The target is the peptidase M1 leukotriene A4 hydrolase/aminopeptidase C-terminal domain-containing protein from Euteleostomi.

Target sequence: MALDRELKRSRERKRRIDGDRQIEVRHRWCELVVKHKYAQAYGDVEHFLIHDQAMGVYLYGELMVQEDSRQQALARRCLSLVQNEMDQSARRVVEEMVL

Starting minibinder sequence: KKRRRRILRRTAKPLRDFAYEQEERLPDNDDARNPVREKFYDKLEDVEDHGSDSDFRPALQELLDAFLELIELFARARRRRRRQ

The two are predicted to dock like this:
């Protein structure tokens, strides 16, 4: 009984931590996709930027710095989709990078 | 190019404001002199003070690399908060 409750609490804590690590893993995947211009996976980058706007600020910077017209178009498209929903501080920096 | 330097100069202030806002959302930090933080804010200060004189690509790349390290630090801090 007591041991079973302890195992249950450990599993619940692990699930929370695993969720956060999944966001970090997807971010690292997107980093590689952008840096290596792996266009097959630009959809993954778009999905990330639409759904995790605070974590996406770095990726907007990388998309613009690469000076690749497809990556810059991707950044502009993502910004247009989430601009009105973004946290103000994230929006300001991304607008300066992209626009 | 001129556009690249404009992006760097115009981005530094909003990027600083964003970083400060993320710091305020984290638990209290006893190590305000963390090397990751110091590196990032030092590079921002360099851009704010000397951005028009800097070689745009290396300076922007260095700032973005430091920023990546900073957001990783923030992610770790958020995980620690949730455990508590």

All structures and binding outcomes here are computed predictions, not measurements.

## Candidate 1

Binding with Leu15Ile, Glu21Lys and Phe67Leu in the binder is predicted to worsen sharply, and no reliable bound arrangement emerges. In the starting design, Leu15 rests on target Val93, Glu21 hydrogen-bonds to target Ser89, and Phe67 lies against target Val57 and Tyr58. Reshaping hydrophobic side chains while reversing a charge may disturb too much at once. The starting design remains the baseline.

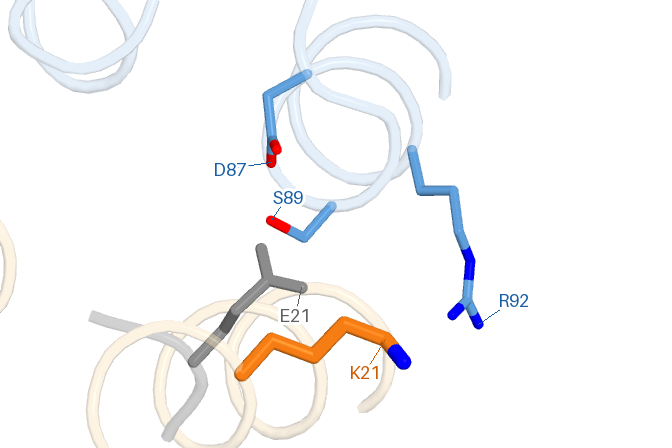
Glu21Lys near target Asp87, Ser89 and Arg92, with the old side chain in gray, the new one in orange and target residues in blue. Here and below, any dashes link polar atoms that lie close in one sampled model; the discussion ignores those that don't recur across predictions.

## Candidate 2

With Ile7Lys and Asp65Ser, the predicted binding verdict is an improvement. Ile7 only grazes target Glu96 and Met97, whereas the longer lysine lies along Met97 and hydrogen-bonds to its backbone. Binder position 65 makes no lasting contact before or after. Binder Arg57 and Gln61 also engage target Val65, while binder Arg4 loosens from target Glu67. Lysine's reach is a plausible cause, though it is not tested alone. Both substitutions enter the baseline.

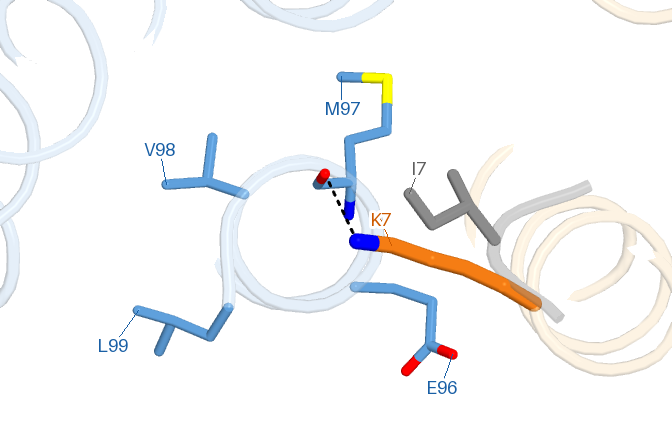
Ile7Lys beside target Glu96, Met97, Val98 and Leu99.

## Candidate 3

Our model suggests that Leu64His, Ala75Tyr and Arg79Tyr severely hinder recognition of the target, leaving no dependable pose. In the baseline, Leu64 nestles against target Tyr58, Gly61 and Val65, a largely nonpolar patch that may suit histidine poorly. Ala75 sits against target Glu24, which forms a salt bridge with Arg79, so the tyrosines add bulk and remove a charge pair there.

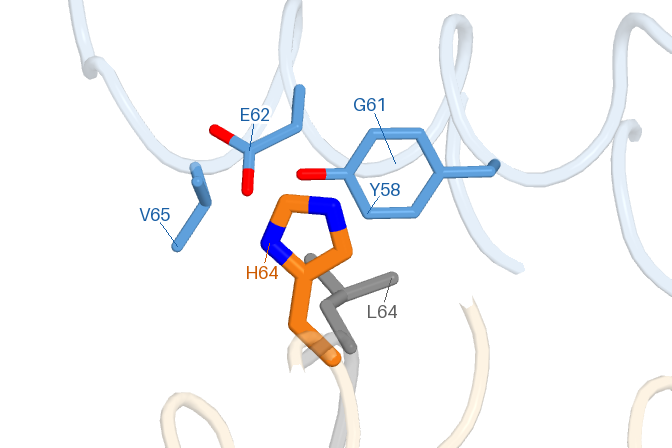
Leu64His overlaid on the baseline pose, with target Tyr58, Gly61, Glu62 and Val65.

## Candidate 4

Binding with Lys7Trp, Leu15Arg and Glu72Arg is expected to be far weaker, and the binder cannot be placed with confidence. Tryptophan removes the amine that bonds to the target's Met97 backbone, and arginine brings a charge to the hydrophobic contact with target Val93. Glu72Arg could ease repulsion from target Glu31, but any such benefit is hidden in this combination.

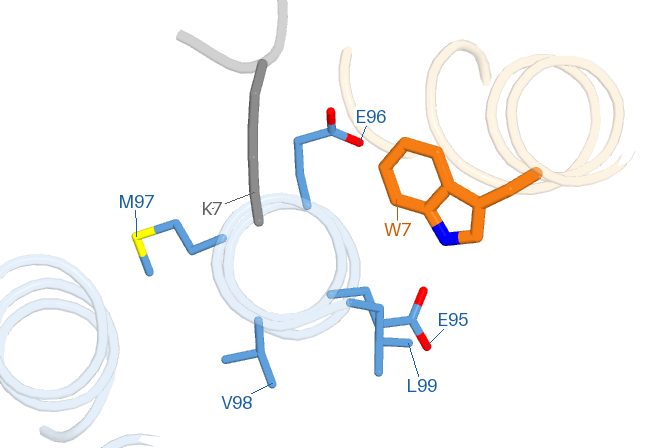
Lys7Trp overlaid on the baseline pose, with target residues Glu95 through Leu99.

## Candidate 5

The computed verdict on Phe18Trp and Leu68Val is much poorer binding, with no trustworthy complex. Phe18, in the binder's first helix, fits against target Val57, Ser89 and Ala90. Leu68, in the third helix, reaches target Glu31 and Tyr58. Tryptophan may be too large for its site, or valine too short for its own.

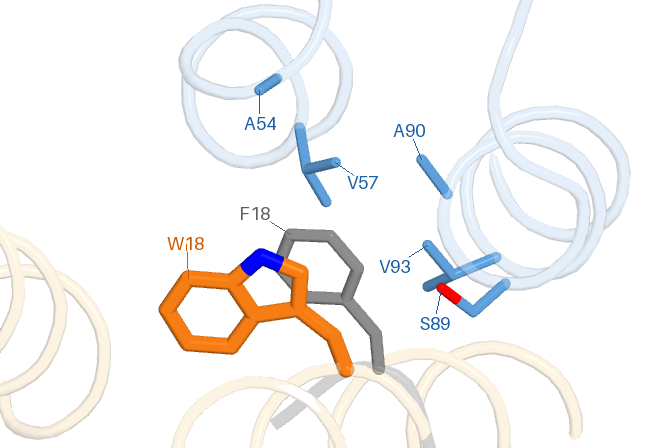
Phe18Trp overlaid on the baseline pose, with target Ala54, Val57, Ser89, Ala90 and Val93.

## Candidate 6

Modelling suggests that Arg4Ala and Leu60Ile hinder recognition of the target. Arg4 only brushes target Glu67, so alanine gives up little. Leu60 leans on target Val65, but isoleucine, which branches closer to the backbone, hardly reaches it. Binder Gln61 also leaves that valine and binder Lys7 loses its hydrogen bond, although binder Phe18 gains target Ala54. Thinner coverage of Val65 may contribute to the decline.

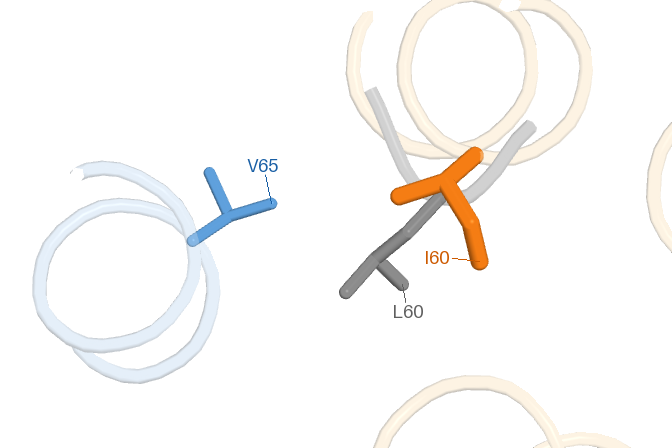
Leu60Ile next to target Val65.

## Candidate 7

Binding with Leu15Ile and Leu64Lys is predicted to fall steeply, and no convincing pose is found. Lysine puts a charge where leucine covers target Tyr58, Gly61 and Val65, and burying it would probably be costly. Isoleucine changes the shape presented to target Val93, as in candidate 1, so either substitution could be responsible.

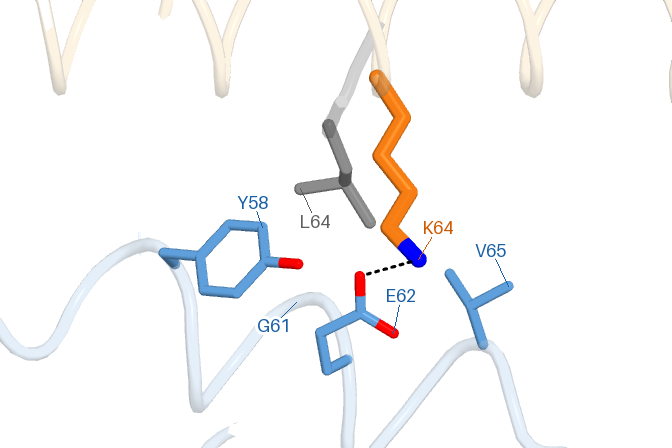
Leu64Lys among target Tyr58, Gly61, Glu62 and Val65.

## Candidate 8

For Leu15Met and Arg79Ala, the predicted binding verdict is far worse. Methionine keeps the contact with target Val93. Alanine gives up the salt bridge to target Glu24 and most contact with target Asp20, though it also ends a like-charge approach to target Arg21. Farther away, binder Lys7 leaves target Met97 and binder Phe67 leaves target Tyr58, suggesting that the loosening spreads across the interface.

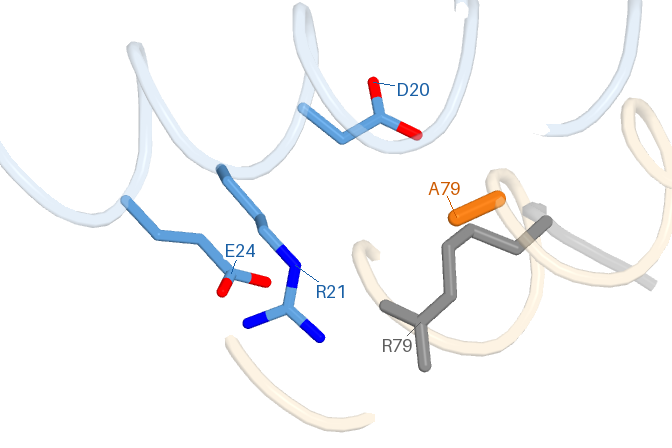
Arg79Ala near target Asp20, Arg21 and Glu24.

## Candidate 9

Our model suggests that Phe18Thr, Arg57Trp and Arg82Gln greatly hinder recognition. Threonine hydrogen-bonds to the backbone of target Ser89 but cannot cover target Val57 and Ala90 as the ring does. Tryptophan trades a hydrogen bond to the target's Val65 backbone for packing against target Met64, Val65 and Glu67. Glutamine drops the salt bridge to target Asp20. With binder Leu64 also leaving Val65 and binder Phe67 leaving target Tyr58, the new contacts seem a poor exchange for the central packing.

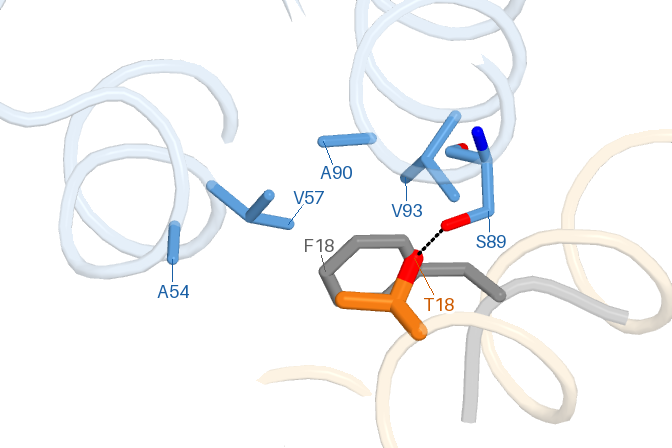
Phe18Thr among target Ala54, Val57, Ser89, Ala90 and Val93.

## Candidate 10

Binding with Arg57Tyr, Leu64Ile and Arg79Gln is predicted to deteriorate badly, with no credible docked structure. The substitutions remove the arginines that bond to the target's Val65 backbone and to target Glu24. Isoleucine keeps position 64 hydrophobic, but its branching may fit less well over target Gly61. The individual effects cannot be separated.

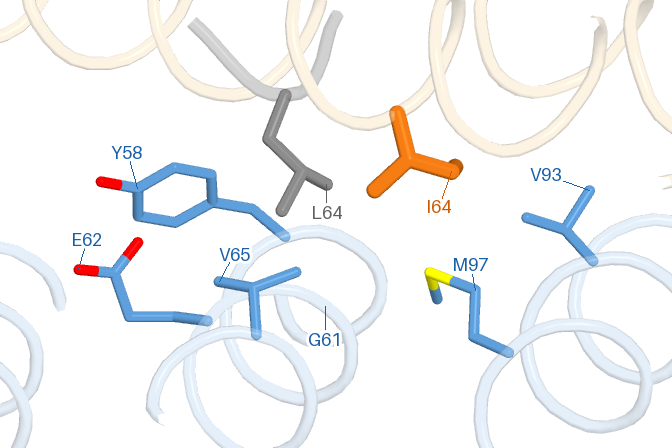
Leu64Ile with target Tyr58, Gly61, Glu62, Val65, Val93 and Met97.

## Candidate 11

With Gln61Met, Arg79Tyr and Arg82Asn, the computed verdict is that binding holds steady. Methionine extends glutamine's contact with target Val65 to target Tyr58, Gly61 and Glu62. Tyr79 still touches target Asp20, but the salt bridges from both arginines disappear. The pose shifts: binder Phe18 gains target Gln53 and Ala54, while binder Leu60 and Leu64 leave Val65.

New packing may offset the losses, and these salt bridges appear replaceable. The baseline remains candidate 2.

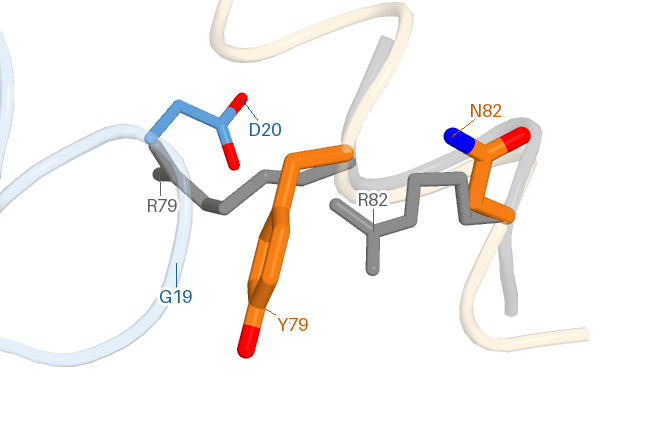
Arg79Tyr and Arg82Asn near target Gly19 and Asp20, with the old binder overlaid on the new pose.

## Candidate 12

The model indicates that Glu21Asp, Phe67Tyr and Arg82Glu strongly hinder recognition. The shorter aspartate loses the hydrogen bond to target Ser89. Tyrosine bonds to the backbone of target Ala54 and keeps target Val57, but leaves target Tyr58. Glu82 has no lasting partner and replaces the salt bridge to target Asp20 with a potentially repulsive charge. Binder Lys7 also loses its hydrogen bond, and together these losses may outweigh the tyrosine's new bond.

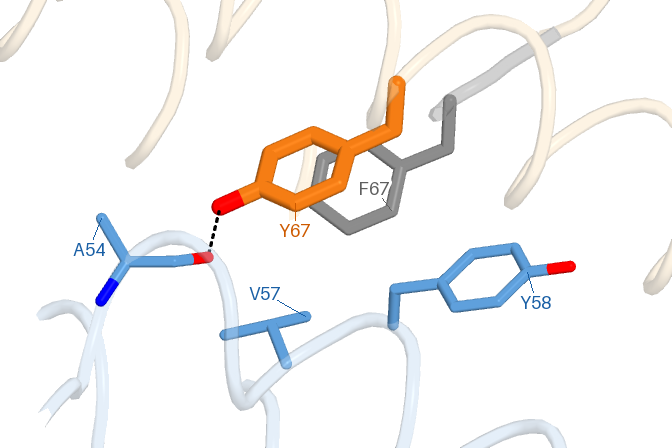
Phe67Tyr against target Ala54, Val57 and Tyr58.

## Candidate 13

Binding with Lys7Arg, Leu15Trp and Arg79Lys is expected to worsen greatly. Both swaps between basic residues preserve charge but lose contacts: Arg7 no longer holds target Met97, and Lys79 only skims target Glu24. Tryptophan spreads from target Val93 onto Val57 and Met97 without rescuing the design. Side-chain geometry seems to matter beyond charge or size.

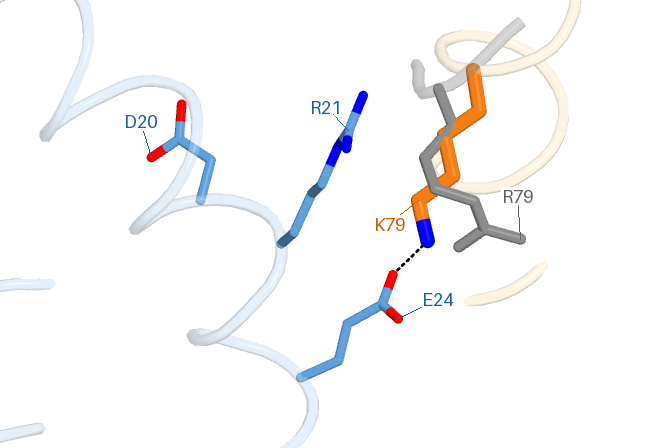
Arg79Lys near target Asp20, Arg21 and Glu24.

## Candidate 14

The predicted verdict on Leu64Ala and Phe67Ala is a large loss of binding, with no reliable pose. These neighbors on the third helix together cover target Val57, Tyr58, Gly61 and Val65. Alanine favors a helix but offers only a methyl group, so the likeliest explanation is lost hydrophobic packing.

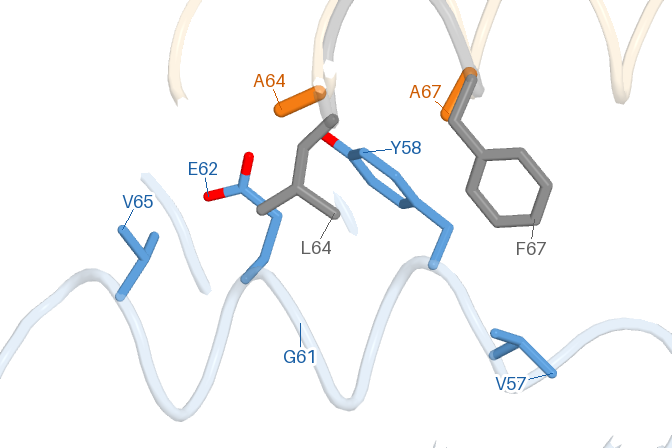
Leu64Ala and Phe67Ala overlaid on the baseline pose, with target Val57, Tyr58, Gly61, Glu62 and Val65.

## Candidate 15

Our model suggests that Glu72Gln and Ala75Leu substantially hinder recognition. Glutamine removes the like-charge approach to target Glu31, and leucine keeps target Glu24 while adding Met55. Binder Asp17 even gains a salt bridge to target Arg92. The local contacts do not explain the decline, but binder Lys7 and Arg57 both lose their hydrogen bonds to the target backbone, perhaps because added bulk nudges the binder.

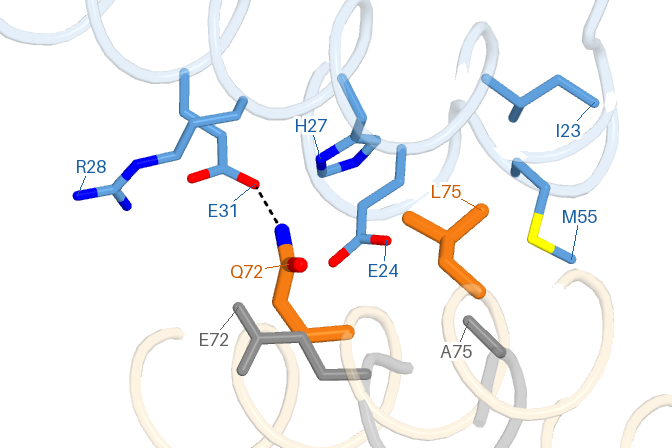
Ala75Leu and Glu72Gln with target Ile23, Glu24, His27, Arg28, Glu31 and Met55.

## Candidate 16

Binding with Leu15Tyr, Leu64Phe and Arg78Trp is predicted to drop heavily, and no pose is well supported. Arg78 is peripheral, just grazing target Met55. The leucines sit directly against target Val93 and the patch around target Gly61, where rigid aromatic rings may be hard to accommodate.

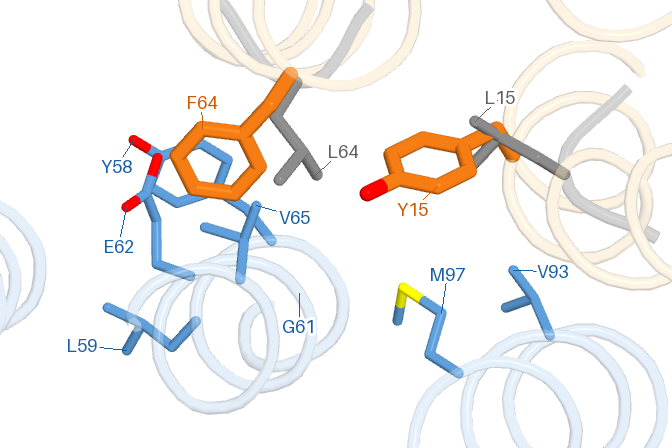
Leu64Phe and Leu15Tyr overlaid on the baseline pose, with target Tyr58, Gly61, Val65, Val93 and Met97.

## Candidate 17

For Pro14Leu, Phe67Tyr and Arg82Ala, the modelled binding verdict is an improvement. Leucine keeps proline's contacts with target Arg92 and Val93, adds Glu96, and probably makes the first helix more regular. Tyrosine hydrogen-bonds to the backbone of target Ala54, this time retaining both Val57 and Tyr58. Alanine gives up the salt bridge to target Asp20.

Binder Lys7 moves its hydrogen bond from target Met97 to the Glu96 backbone, binder Phe18 gains target Gln53 and Ala54, and binder Leu60 leaves target Val65. Since Phe67Tyr also appears in candidate 12, the accompanying substitutions evidently matter. All three enter the baseline.

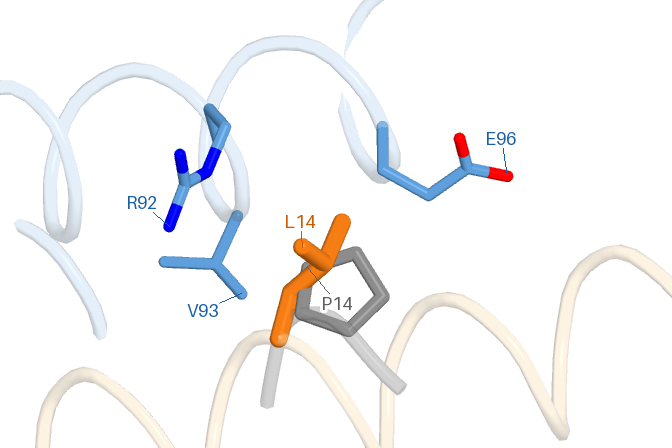
Pro14Leu against target Arg92, Val93 and Glu96.

## Final design

Candidate 17 is the best overall, carrying Ile7Lys, Pro14Leu, Asp65Ser, Phe67Tyr and Arg82Ala. It is predicted to bind far better than the starting design, with a confidently modelled interface.

Final sequence: KKRRRRKLRRTAKLLRDFAYEQEERLPDNDDARNPVREKFYDKLEDVEDHGSDSDFRPALQELLSAYLELIELFARARRRRARQ

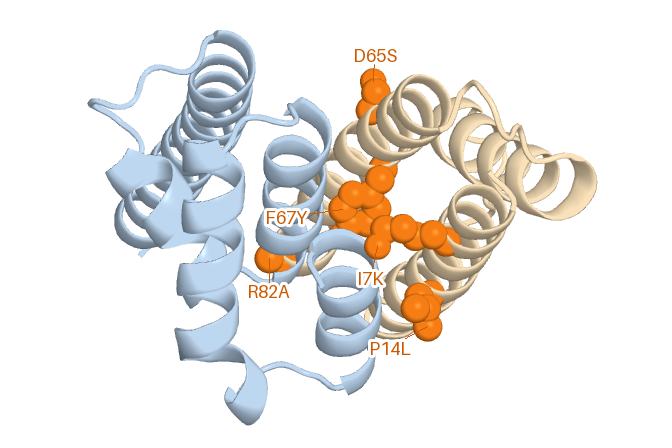
The final complex, with the target in pale blue, the binder in pale orange and side chains that differ from the start as orange spheres.

## What the target wants

The predictions favor a close-fitting hydrophobic center built from the binder's first and third helices. Binder Leu14 and Leu15 cover target Val93, and binder Phe18 sits between target Ala54, Val57 and Ala90. Binder Leu64, Tyr67 and Leu68 surround target Tyr58, with the tyrosine also bonding to the target's Ala54 backbone.

Around this center, the predictions favor polar side chains with enough reach. Binder Lys7 and Arg57 bond to the target backbone at Glu96 and Val65, and binder Glu21 bonds to target Ser89. Binder Arg10, Arg25 and Glu72 pair with target Glu96, Asp87 and Arg28, respectively. The salt bridges from binder positions 79 and 82 appear dispensable.

The changes to avoid are charge, extra bulk or altered branching at binder positions 15 and 64, replacement of Phe18, loss of the aromatic ring at 67, and large residues at 75. Every candidate with such a change is predicted to bind far worse, although each carries other substitutions too, so the case against any single one remains an inference.